Researcher: Which surface of the target does the binder cover?

Modeller: A patch of strands with their neighbouring loops and a short helical stretch, where aromatic side chains lie among polar ones. The target is a PvuRts1 I-like SET and RING associated domain-containing protein from Spiroplasma. All structures and binding effects here are computed predictions, not measurements.

Researcher: This is the target sequence: MLNYKKEDKKMDVNVLQAILAKKEITTKDKIVFKLINSVLTTLFIDENRQSLLQVGYKINEQEYLWFPNLSLDNKKEQNINDGYANYLSSDGNFLYQFTATTAIDKRKSQGEKYLQNKIHFVTFGKINDKKKGIGYHFLGIFIFVGFTDEDCQTMIYQKIRDNYQLDS

And this is the starting minibinder, of 66 residues: MLTPAERELEAIMRFARYDLRRSSDFEYLAKFALSIAKPMLQGDLRAEFERRLRRAIEEERRRKAA

What does the first step, K31→N in the binder's second helix, do?

Modeller: It is predicted to weaken binding. K31 forms a salt bridge with target D151 and a hydrogen bond to target Q153. The variant cannot be placed reliably, but a shorter, neutral asparagine would presumably give up the charge pairing. The start remains the incumbent, the best design so far, on which each step builds.

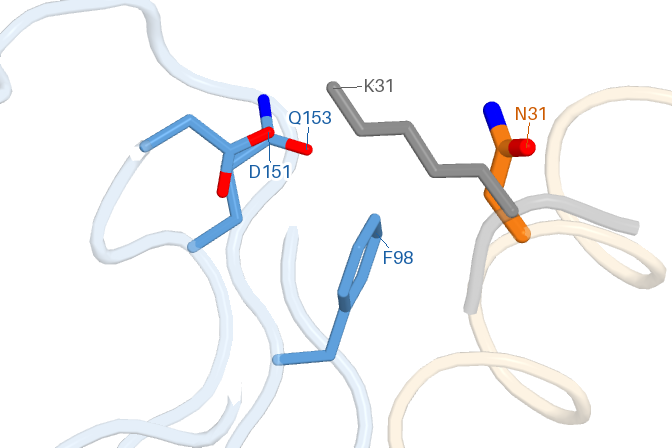
K31→N beside target F98, D151 and Q153, with the old side chain gray, the new one orange and target residues blue. The close-ups each come from a single predicted structure, whose polar contacts are dashed; a bond that most other predictions lack is treated as absent in the text.

Researcher: What about Y18→H in the first helix with F32→L in the second?

Modeller: Predicted affinity decreases. Y18 rests against target L72 and hydrogen-bonds to its backbone, while F32 lies on target I80, A85 and F98. Both replacements are smaller and may cover less surface, but their contacts are uncertain and their effects cannot be separated.

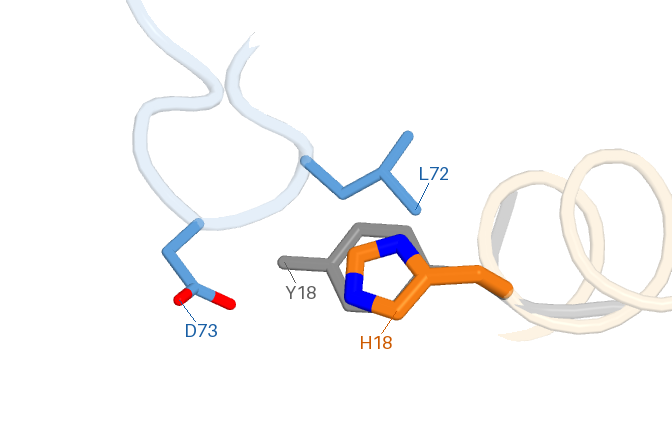
Y18→H near target L72 and D73, with the variant laid onto the incumbent's pose.

Researcher: And I36→L, in the second helix?

Modeller: That is a predicted loss. I36 sits against the rings of target Y87 and Y96. Leucine is similarly hydrophobic but branches farther from the backbone, so shape may matter here, though there is no dependable model of the variant complex to show how.

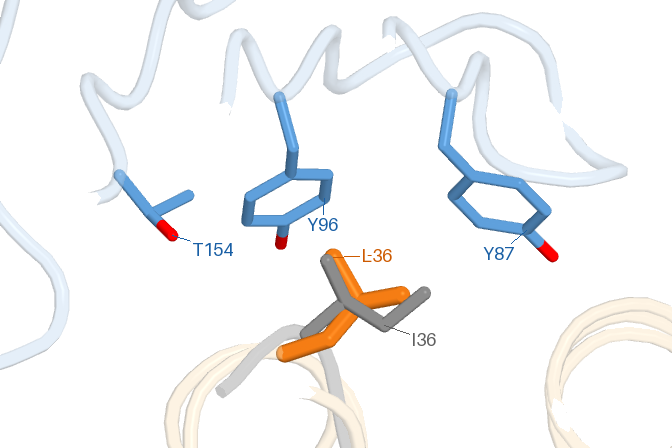
I36→L beside target Y87, Y96 and T154.

Researcher: How do F32→I and P39→L fare together in that helix?

Modeller: The pair is predicted to weaken binding. It removes the flat ring lying on target I80, A85 and F98, along with the compact proline touching target Y96. Both positions stay hydrophobic, which suggests that greasiness alone is not enough. The new arrangement is unresolved, and either mutation could be responsible.

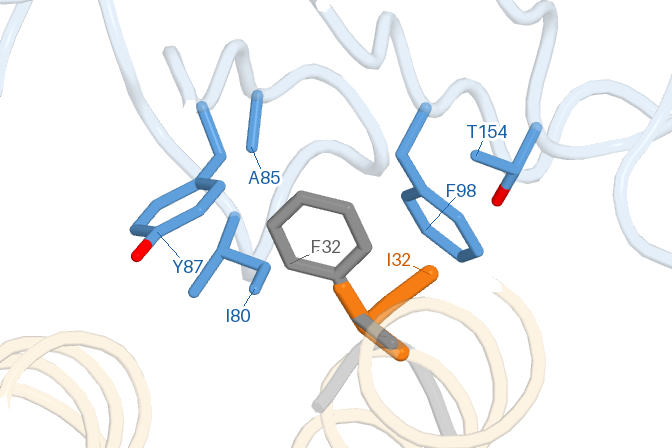
F32→I among target I80, A85, Y87 and F98, overlaid on the incumbent's pose.

Researcher: What happens with E8→K in the first helix?

Modeller: Predicted affinity falls. E8 hydrogen-bonds to target Y87 and S90, including the S90 backbone, and touches S89. Lysine's placement is uncertain, but it cannot accept hydrogen bonds as a carboxylate does, which is a plausible reason.

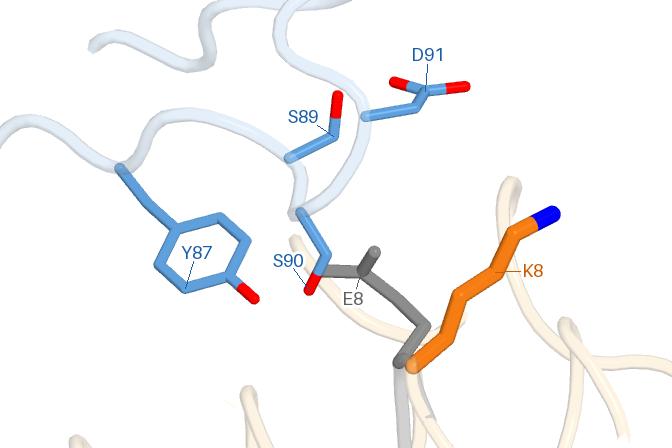
E8→K near target Y87, S89, S90 and D91, superimposed on the incumbent's pose.

Researcher: And L29→Y with F32→D, both in the second helix?

Modeller: This step gives a predicted loss. L29 only grazes target I80, whereas F32 covers the nonpolar patch of I80, A85 and F98. Burying aspartate's charge there would probably be costly, and tyrosine might crowd its surroundings. Without a trustworthy pose, neither explanation can be singled out.

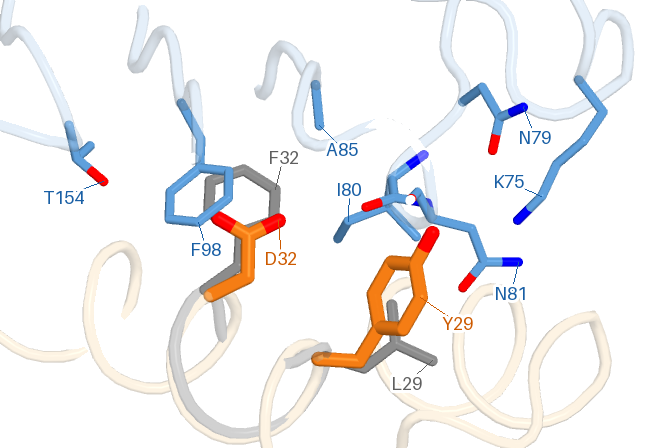
F32→D and L29→Y near target I80, N81, A85 and F98, laid onto the incumbent's pose.

Researcher: What if F32→I is paired with S35→K, a turn farther along?

Modeller: Binding is predicted to weaken, so the start is still the incumbent. Besides removing the ring, this replaces a small serine that hydrogen-bonds to target T154 with a long, charged side chain. Lysine may fit that space poorly, but the variant has no clear placement and the two effects are entangled.

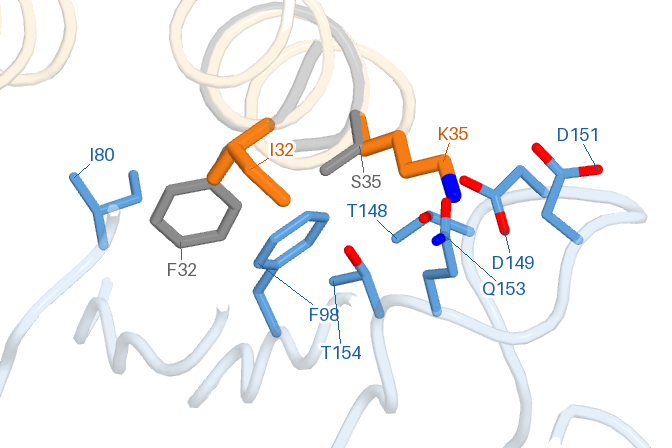
F32→I and S35→K near target F98, T148, D149 and T154, overlaid on the incumbent's pose.

Researcher: What comes of A11→H in the first helix with L29→V in the second?

Modeller: A large predicted gain, and this becomes the incumbent. A11 hardly reaches target Y87 and S90, but histidine lies against both and hydrogen-bonds to Y87. V29 settles onto target I80, which leucine only brushes. Elsewhere, binder Y28 gains contact with target N81, and binder F32 with target Y87 and Y96, while binder E8 stops packing against Y87 but keeps its hydrogen bond. Both helices seem to seat more closely, though this step cannot divide the credit.

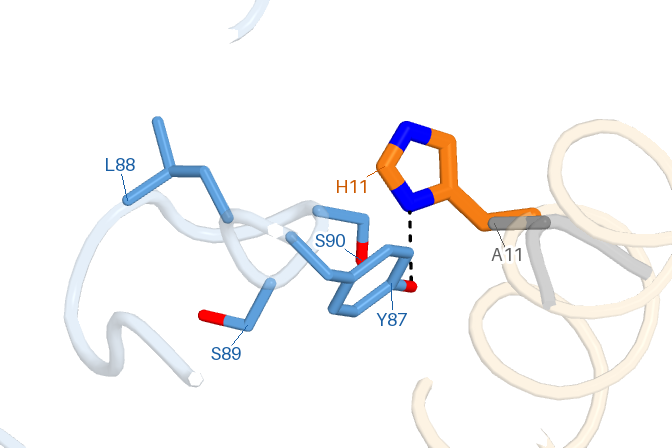
A11→H beside target Y87, L88, S89 and S90.

Researcher: How does Y18→H with F32→K compare with that design?

Modeller: Predicted affinity decreases sharply. In the incumbent, Y18 still holds target L72, and F32 touches target A85, N86, Y87, Y96, F98 and T154. A charged lysine seems ill suited to such aromatic surroundings, but the variant's contacts are unknown and the histidine may contribute.

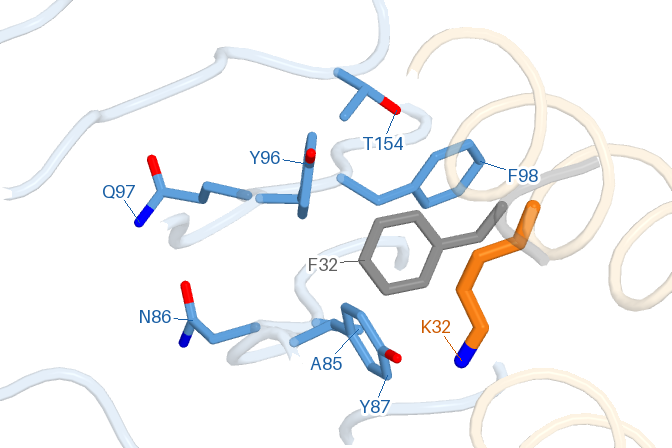
F32→K among target A85, Y87, Y96, F98 and T154.

Researcher: And Y18→E alone?

Modeller: It is predicted to strengthen binding greatly, and it is carried forward. Glutamate keeps the contact with target L72 but loses tyrosine's hydrogen bond to that residue's backbone. The contacts do not explain the gain, though they suggest that neither the ring nor that bond is required.

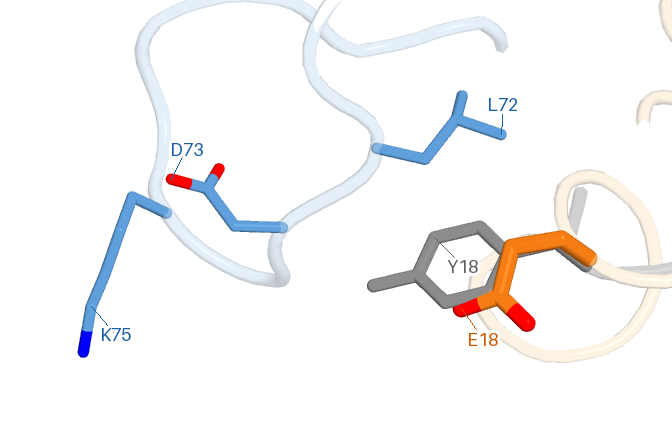
Y18→E near target L72, D73 and K75.

Researcher: What does E8→W do to this incumbent?

Modeller: It brings a large predicted loss. The binder adopts a different pose, with W8 against target L72, I80 and A85, away from glutamate's hydrogen-bonding partners, Y87 and S90. As with lysine, the likely problem is losing an acceptor that helps locate the first helix.

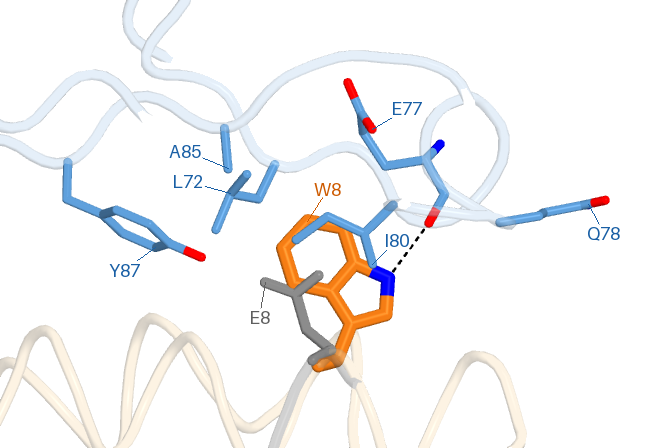
E8→W near target L72, I80, A85 and Y87, with the old binder laid onto the new pose.

Researcher: What about H11→L, a turn along the same helix?

Modeller: Predicted affinity drops steeply. Leucine still touches target S90, but loses both the packing and the hydrogen bond with target Y87. A salt bridge between binder K38 and target D149 also disappears. This isolates position 11 and suggests that histidine's polar ring offers something that hydrophobic bulk does not. H11 stays.

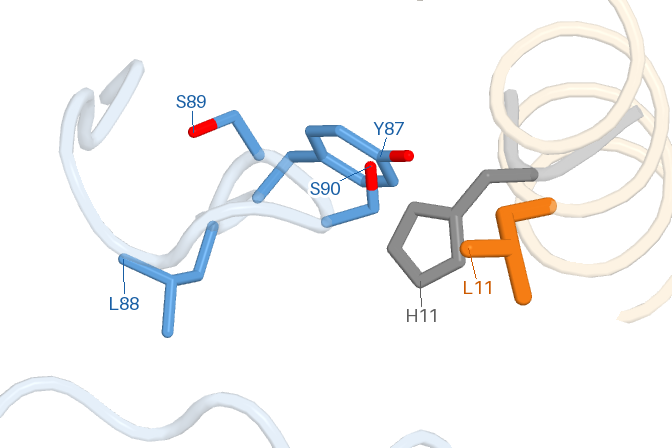
H11→L beside target Y87, L88, S89 and S90.

Researcher: And D19→Q in the first helix with D25→N in the connecting loop?

Modeller: Predicted affinity increases, and both mutations join the incumbent. D19 touches target I80, while the longer glutamine also reaches target L72. N25 keeps aspartate's packing and backbone hydrogen bond with target N81. The extra reach may help, as may removing negative charge from the interface, but neither mutation is tested alone.

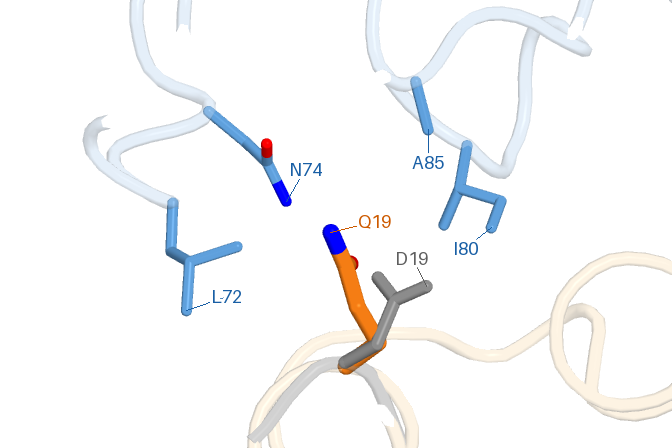
D19→Q near target L72, N74, I80 and A85.

Researcher: How do Y28→Q and F32→Y fare in the second helix?

Modeller: Together they are predicted to weaken binding substantially. Q28 keeps tyrosine's contacts with target I80 and F98 but loses N81, G83 and A100. Y32 gains hydrogen bonds to the target backbone at A85 and Y96, yet no longer packs against N86, Y87, Y96 or Q97. Binder R22 gains a backbone hydrogen bond to target N79, while binder S24 loses one to target N81, and binder K31 and S35 lose some packing. The new bonds apparently fail to repay the lost fit, whichever mutation is responsible.

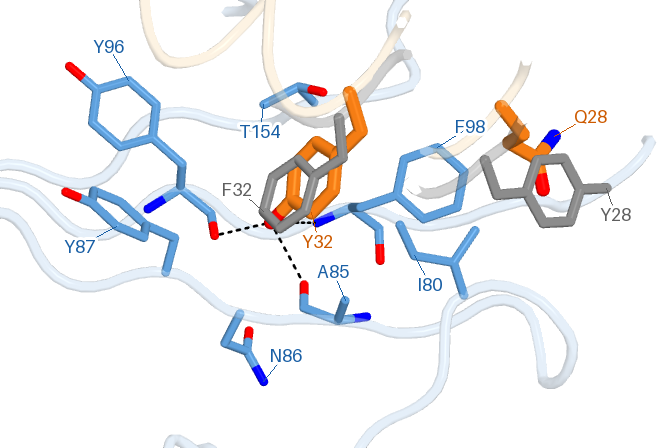
F32→Y and Y28→Q among target I80, A85, Y87, Y96 and F98.

Researcher: What does F32→S do by itself?

Modeller: The result is a predicted loss. Of the broad target patch under phenylalanine, serine touches only F98. Binder S35 and I36 gain contact with F98 too, and S35 hydrogen-bonds to target T148. However, binder S24 and N25 lose their backbone hydrogen bonds to target N81, and binder Y28 leaves target G83. The ring probably both fills the patch and helps position the loop.

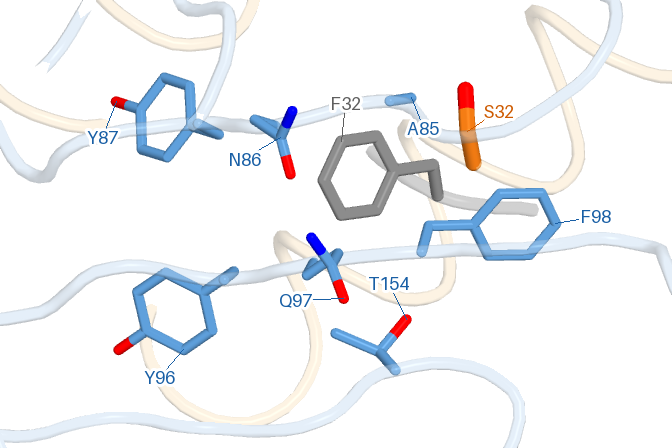
F32→S among target A85, Y87, Y96, F98 and T154.

Researcher: And E8→Y with R22→Q, both in the first helix?

Modeller: Predicted affinity decreases greatly, so the incumbent stands. E8 hydrogen-bonds to target Y87 and S90, and R22 to the backbone of target L72. No reliable arrangement emerges for the variant. Losing the carboxylate would fit the other results at position 8, but R22→Q may share the responsibility.

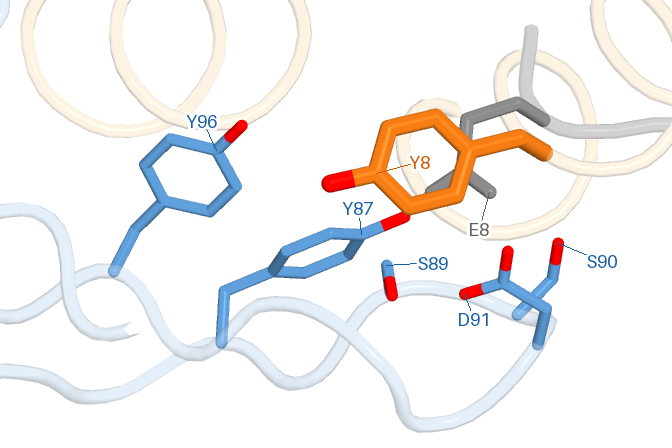
E8→Y near target Y87, S89, S90 and Y96, superimposed on the incumbent's pose.

Researcher: Which design ranks best overall?

Modeller: The one carrying A11→H, Y18→E, D19→Q, D25→N and L29→V. Its interface is confidently modelled, and it shows a large predicted gain over the start. Its sequence is: MLTPAERELEHIMRFAREQLRRSSNFEYVAKFALSIAKPMLQGDLRAEFERRLRRAIEEERRRKAA

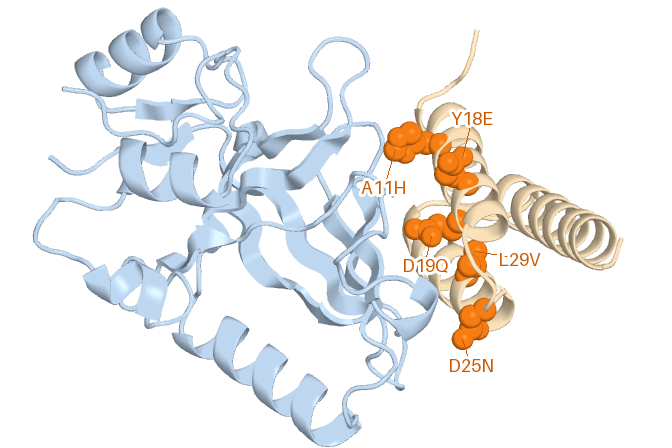
The whole final complex, with the target pale blue, the binder pale orange and side chains that differ from the start as orange spheres.

Researcher: What does this target want from a binder?

Modeller: The predictions favor a closely fitted hydrophobic centre with polar contacts around it. At the centre, binder F32 spreads over target I80, A85, Y87, Y96 and F98, and branched I36 meets the two tyrosines. Binder I12, F15, Y28, V29, P39 and M40 extend that packing, though none is tested alone.

Around it, they favor glutamate at binder position 8 and histidine at 11, facing target Y87 and S90, and lysine at 31, facing target D151 and Q153. They prefer glutamate to tyrosine at 18, and neutral amides to aspartates at 19 and 25, taken as a pair.

They argue against lysine or bulky aromatics at 8, leucine at 11 or 36, and asparagine at 31. Every variant that replaces F32 has lower predicted affinity, although only serine is tested in isolation, so the predictions favor keeping phenylalanine there.